# Design review: a helical minibinder for a bacterial plasmid stabilization protein

The target is a bacterial plasmid stabilization protein: MHQVIYTEKANEDLRNIDYSVAKRILKKILFFANQKDPLAFAKRLTNTDLGAYRFRIGDYRAIFDTDRQGNIYLLKILRIKHRKDIYNL

The starting design is a 67-residue minibinder: QEEEEEEEEGLSLAERMARIIASFARFREIAMDELREDGNSEDGKQILASIFASLYYLFSRLIAEHQ

A model of the two together, with the target as the first chain:
Amino acid sequence: MHQVIYTEKANEDLRNIDYSVAKRILKKILFFANQKDPLAFAKRLTNTDLGAYRFRIGDYRAIFDTDRQGNIYLLKILRIKHRKDIYNL
Amino acid sequence: QEEEEEEEEGLSLAERMARIIASFARFREIAMDELREDGNSEDGKQILASIFASLYYLFSRLIAEHQ
Repeated sequence: MHQVIYTEKANEDLRNIDYSVAKRILKKILFFANQKDPLAFAKRLTNTDLGAYRFRIGDYRAIFDTDRQGNIYLLKILRIKHRKDIYNL
Repeated sequence: QEEEEEEEEGLSLAERMARIIASFARFREIAMDELREDGNSEDGKQILASIFASLYYLFSRLIAEHQ
């Protein structure tokens, strides 16, 4: 089971997104996190220091790393960016 | 050794924690709207859970570096 956490930078990104879009993004991230294998819905990122993986949510990308804290796997959301602000991700 | 360098503004631990809590204002708005519409909203509950998990993670790191 994966727990979703958000960094301060991801929170800031989300605050700059329209409310209705932000709500849909949060719900979609939860949908992915609730799957048996969330990474099956992710793309592994290379040639970038933004993060290790990304989810695609409409025109947005949620960039995340995985981490482990005790017996819980974490999906740590690092950034939430519009595809126009990042290429090939 | 420098990864946890918080750019200090002269803030106390409590003030830094308060700023982290404030950063989740958008999440609180969304969660409360979900729960206001449906008190048993699964999405609302899970958004709240993400807030608490995030706070635990961020506070744990903040406390560890504030020795």

The binder meets the target with its second and third helices. On helix 2, Arg26, Phe27 and Ile30 cover a largely helical patch around target Leu14, Tyr19 and Leu26, while Glu34 pairs with target Lys23 and Lys27. Helix 3 runs from target Leu30 to the strands bearing Ile5, Tyr6 and Lys76.

All structures and binding outcomes here are computational estimates; none has been measured. Each step modifies the baseline, the best design so far.

## Helix 2 and the target's strand edge

Step 1. Given R26D+D33V+S54Y, binding is expected to fall far short of the baseline. Binder Arg26 originally hydrogen-bonds to the target backbone at Leu14, Arg15 and Ile17, Asp33 to target Tyr19, and Ser54 to the backbone of target Tyr6. The variant cannot be placed reliably, so lost bonds and crowding at the strand are only possible explanations.

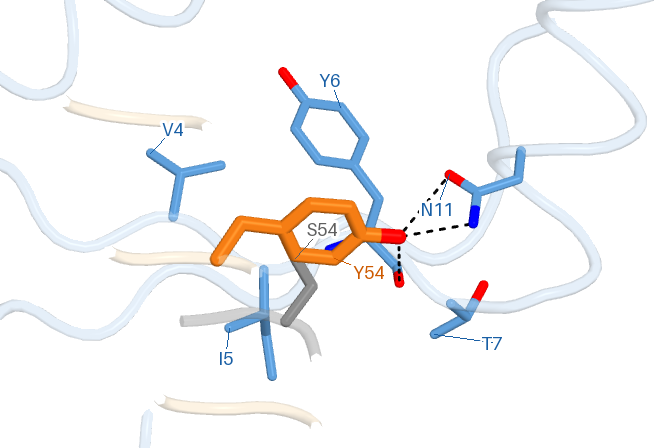
S54Y near target Ile5, Tyr6 and Thr7, with the old side chain gray, the new one orange and target residues blue. Only one of the repeated predictions is pictured each time, with dashes for its possible hydrogen bonds; some don't hold up in repeat predictions, and the text doesn't count them.

Step 2. R26V+I47V+S50M is evaluated for binding, and the predicted effect is about neutral. Binder Val26 gives up arginine's hydrogen bonds but still touches target Arg15, Met50 adds contact with target Val4, and position 47 remains peripheral. Gains may offset losses, and the baseline stays.

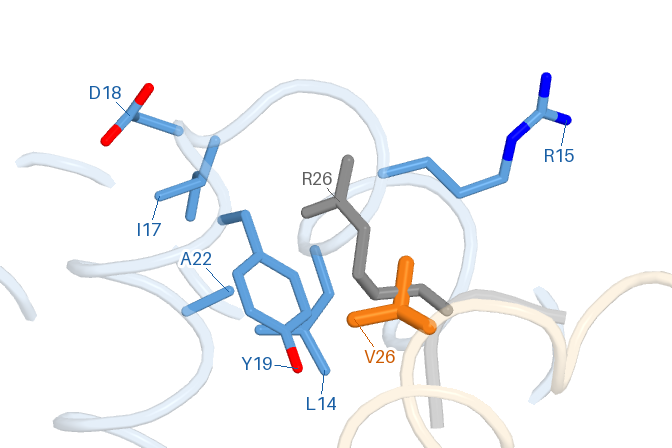
R26V beside target Leu14, Arg15 and Tyr19.

## Outside the contact surface

Step 3. Here E6K+A18E is examined, and predicted binding is enhanced. Neither binder position, on helices 1 and 2 respectively, holds a steady target contact before or after, so the contacts do not explain the gain. Both replacements are carried forward.

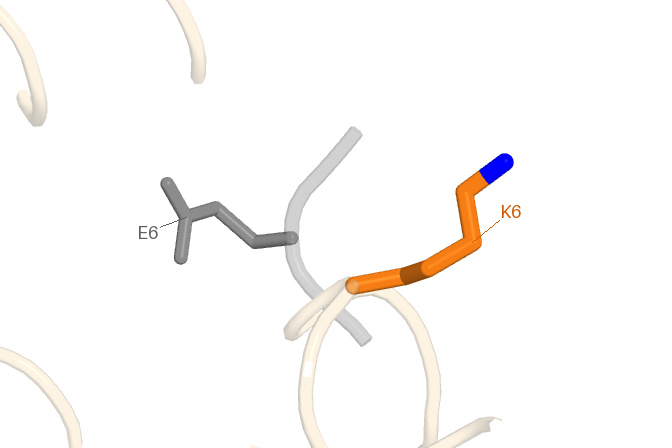
E6K, with the old binder laid onto the new pose and no target residue close enough to draw.

## The hydrophobic patch and helix 3

Step 4. Assuming the binder acquires R19K+F27W, the complex is predicted to be less stable. Binder position 19 only grazes target Glu8 either way. Trp27 keeps phenylalanine's contacts with target Tyr6, Leu14 and Leu26, and hydrogen-bonds to target Asn11. The larger ring may fit less comfortably, though the contacts show no clear cause.

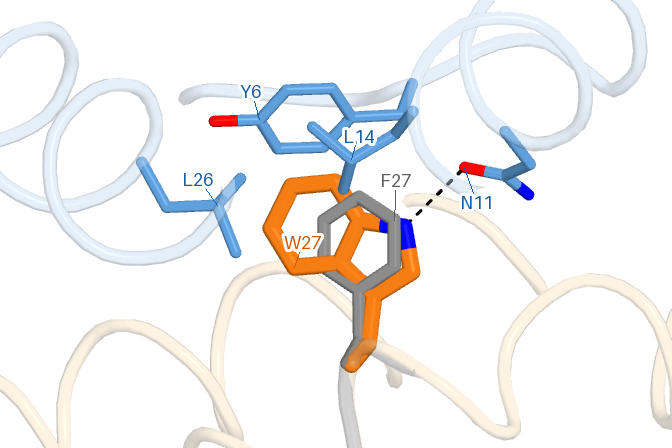
F27W among target Tyr6, Asn11, Leu14 and Leu26.

Step 5. The computed affinity of the Q46Y+S54D+Y57Q variant comes out far behind the baseline. Beforehand, binder Gln46 bonds to target Asn34, while Ser54 and Tyr57 lie against target Ile5. No dependable pose emerges afterward. Burying a charge beside the strand and removing an aromatic ring could both be costly.

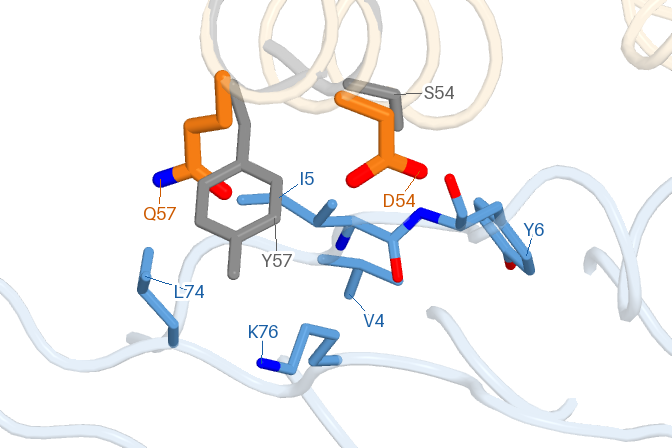
Y57Q and S54D near target Ile5, Tyr6 and Lys76, with the variant laid onto the earlier pose.

Step 6. Given E29L+Y57I, the variant is expected to bind less well than the baseline. Binder position 29 stays at the fringe of target Tyr19. Ile57 still meets target Ile5 but loses tyrosine's packing and hydrogen bond with target Lys76. That loss plausibly outweighs a new salt bridge between binder Glu37 and target Lys23.

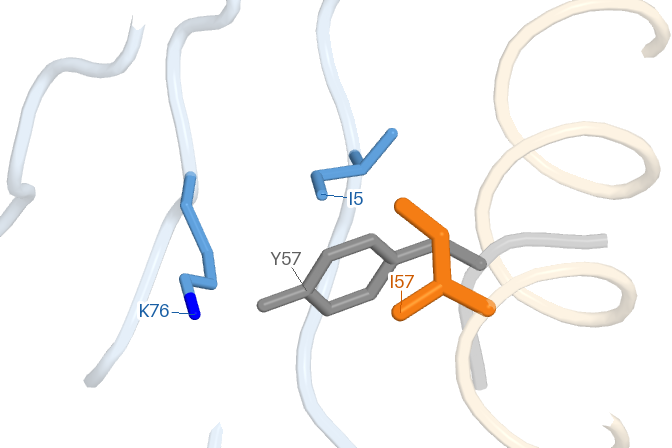
Y57I beside target Ile5 and Lys76.

## Around target Leu30 and Tyr19

Step 7. E29Y+Q46A+I47M is assessed for binding, and the prediction is favorable. Binder Ala46 and Met47 both retain contact with target Leu30, although the bond from Gln46 to target Asn34 disappears, and Tyr29 only brushes target Tyr19. A less polar surface may suit that leucine, but no replacement is isolated. All three join the baseline.

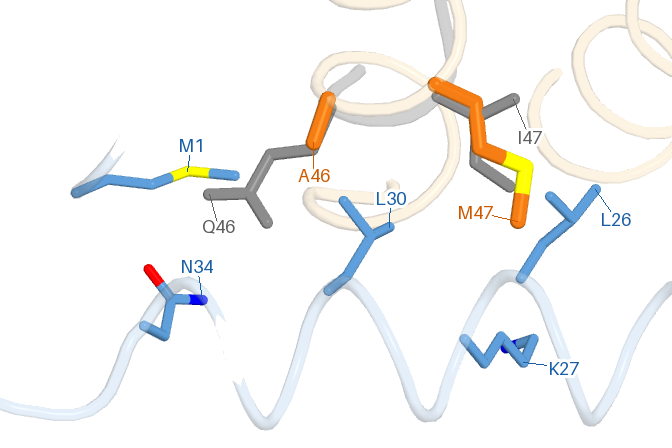
Q46A and I47M near target Met1, Leu30 and Asn34.

Step 8. With R26I+F27L+I30V+M47L, modelled binding is enhanced. Binder Ile26 trades arginine's bonds to the target backbone for packing on target Leu14, still touching Arg15. Leu27 and Leu47 keep their predecessors' partners. The backbones of binder Tyr29 and Val30 now hydrogen-bond to target Tyr19, and binder Ser23 regains a bond to target Asn11 lost in step 7. Smaller side chains may let helix 2 settle closer, and the whole set is carried forward.

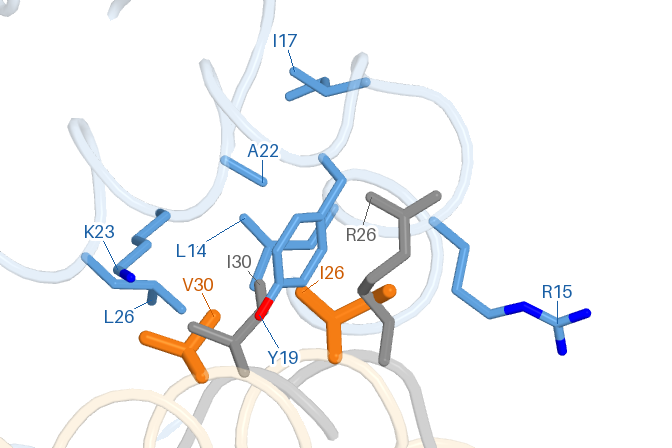
R26I and I30V against target Leu14, Arg15, Tyr19 and Leu26.

## The rim of the interface

Step 9. If the binder takes R19K+F24N+Y29R+L58N, the complex is expected to be about as stable as before. Where binder Leu58 hardly reached the target, Asn58 bonds to the backbone of target Tyr6 and Glu8. Meanwhile, contact with target Asn11 thins and the binder's backbone bonds to target Tyr19 vanish. These effects may cancel, and nothing is adopted.

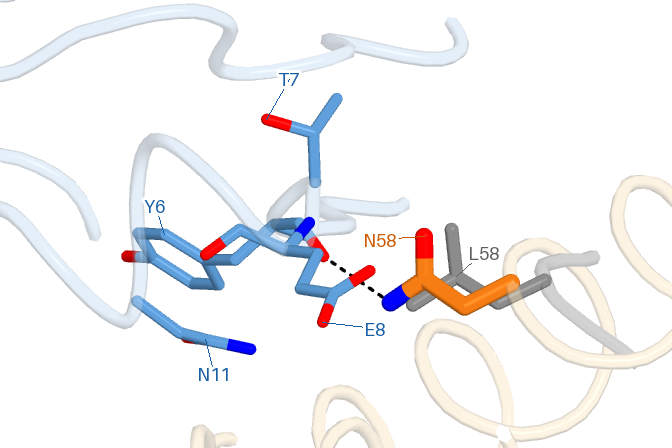
L58N near target Tyr6, Thr7, Glu8 and Asn11.

Step 10. The predicted affinity of the A46Q+L58N variant comes out roughly even with the baseline, which stays. Binder Gln46 recovers its bond to target Asn34, and Asn58 again bonds to the target backbone. Such polar groups must shed water to pair up, which may explain why they add so little.

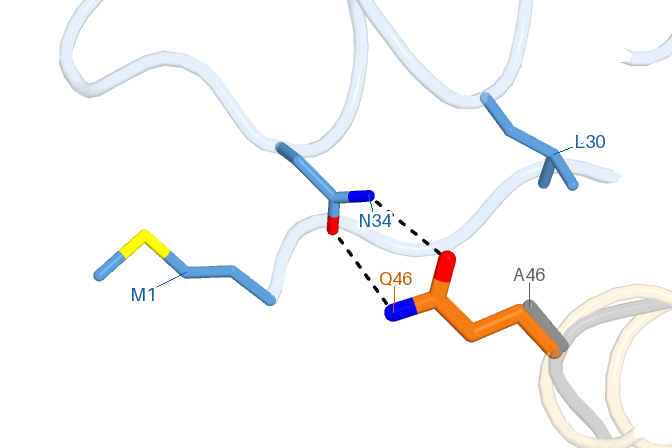
A46Q beside target Met1, Leu30 and Asn34.

Step 11. Given R19K+I51A+L58N, binding is expected to trail the baseline. Binder Asn58 makes the same bonds, but Ser23 loses target Asn11. Since the other replacements appear in neutral variants, suspicion falls on I51A. Position 51 has no steady target contact, so its isoleucine may instead support the binder's fold.

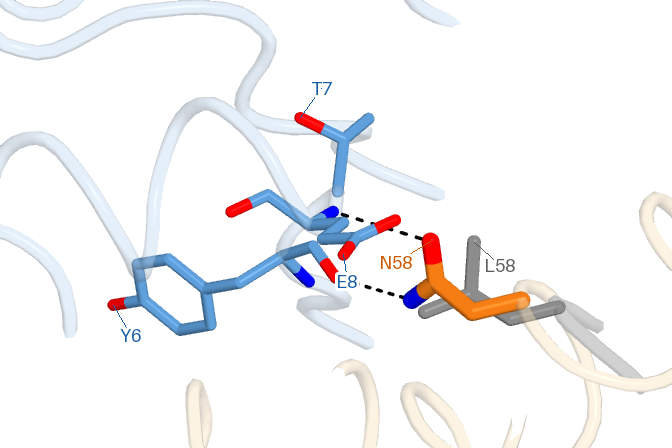
L58N alongside target Tyr6, Thr7 and Glu8.

## The target's helical face and its lysines

Step 12. E8N+I26Y+L27W+Y29L is evaluated for binding, and the computed call is strongly unfavorable. Binder Tyr26 reaches target Tyr19 and Trp27 bonds to target Asn11, but positions 29 and 30 lose their backbone bonds to Tyr19. Binder position 8 makes no lasting contact. The larger rings may prop helix 2 away from its seat.

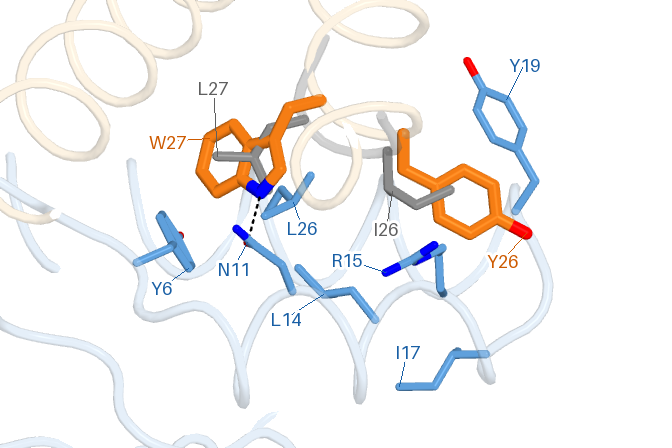
I26Y and L27W among target Tyr6, Asn11, Leu14 and Tyr19.

Step 13. Here E37K+I51A+L58N is examined, and predicted binding is diminished. Binder Glu37 had no steady partner, whereas Lys37 brings a like charge near target Lys23. Despite Asn58's bonds, binder Ser23 again loses target Asn11. Repulsion may contribute, but step 11 shares the other two replacements and declines without it.

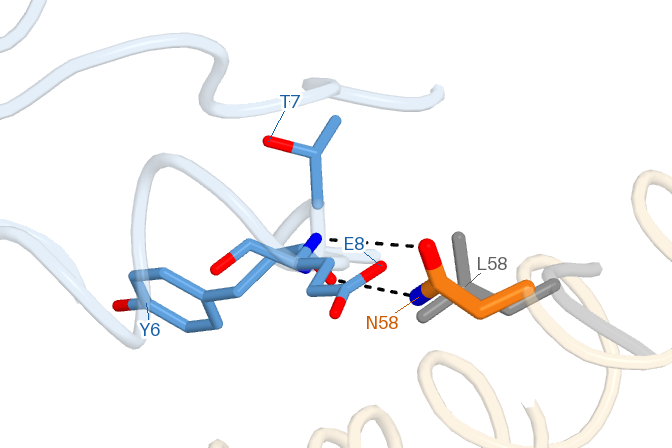
L58N next to target Tyr6, Thr7 and Glu8.

Step 14. Assuming F24R+D43N+L47G, the complex is predicted to be far less stable. In the baseline, binder Phe24 rests on target Asn11, Asp43 pairs with target Lys27, and Leu47 covers target Leu30. The variant has no trustworthy placement. Possible causes include the lost charge pair, a helix-weakening glycine and an arginine near target Arg15.

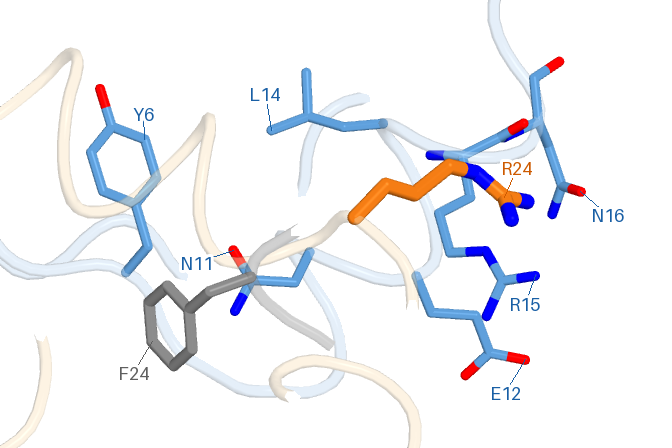
F24R near target Asn11, Glu12 and Arg15, with the variant laid onto the earlier pose.

Step 15. The modelled affinity of the I26W+L27V+D43V+S50M variant comes out far behind. Binder Trp26 spreads from target Asn11 to Tyr19, Val43 forfeits the salt bridge to target Lys27, and Met50 loses serine's bond to the backbone of target Val4. Val27 keeps leucine's partners. The pose shifts, suggesting that the added bulk displaces the binder.

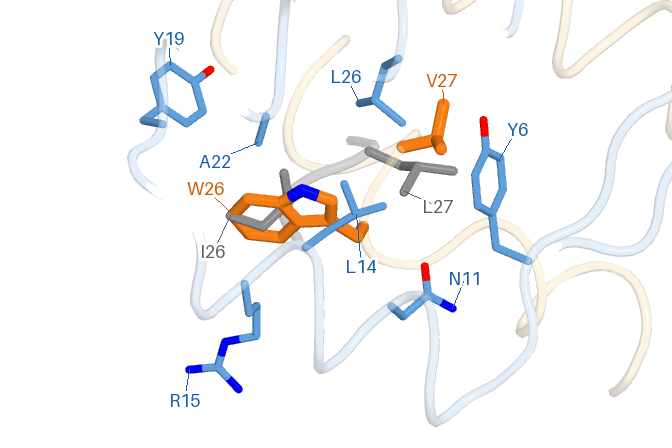
I26W and L27V among target Tyr6, Leu14, Tyr19 and Leu26.

Step 16. Given Y29H+V30W+D33N+D43W, binding is expected to fall short of the baseline. Both tryptophans find packing around target Leu26, but the binder moves. Its positions 29, 30 and 33 stop hydrogen-bonding to target Tyr19, and positions 34 and 43 lose their salt bridges to target Lys27. The new packing apparently cannot compensate.

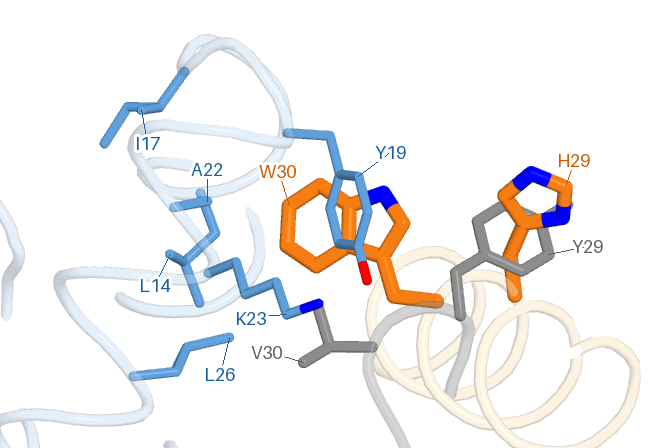
V30W and Y29H near target Leu14, Tyr19, Ala22 and Leu26.

## The whole interface

The best design comes from step 8 and includes the replacements retained from steps 3 and 7. It has a confidently modelled interface and is predicted to bind far better than the start.

Its sequence is: QEEEEKEEEGLSLAERMERIIASFAILRYVAMDELREDGNSEDGKALLASIFASLYYLFSRLIAEHQ

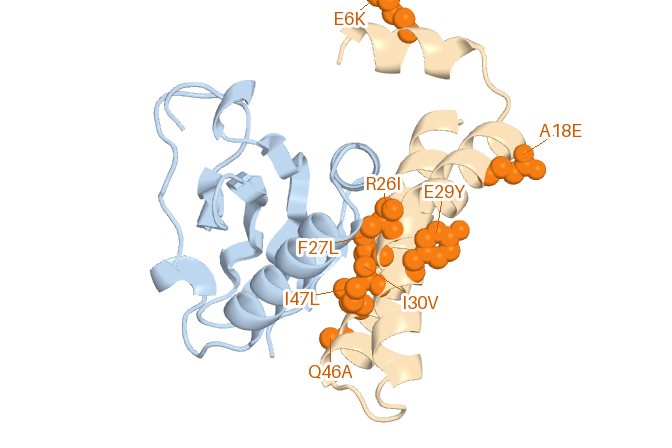
The final complex, with the target pale blue, the binder pale orange and side chains that differ from the start as orange spheres.

On binder helix 2, the predictions favor compact aliphatic side chains, Ile26, Leu27 and Val30, over the patch around target Leu14 and Leu26. Hydrogen bonds frame this patch, from binder Ser23 to target Asn11, and from binder Asp33 and the backbone at 29 and 30 to target Tyr19. Acidic binder residues at 34 and 43 complement target Lys23 and Lys27.

On helix 3, they favor nonpolar Ala46 and Leu47 against target Leu30, though glutamine at 46 appears tolerable. Small serines at 50 and 54 bond to the target's strand backbone, and Tyr57 spans target Ile5 and Lys76.

Because the replacements come in groups, the cautions are inferences. The predictions argue against large aromatics at binder position 26, tryptophan at 27 or 30, and bulk or charge at 54. They also discourage removing the acid at 43, the tyrosine at 57 or the hydrophobic side chains at 47 and 51.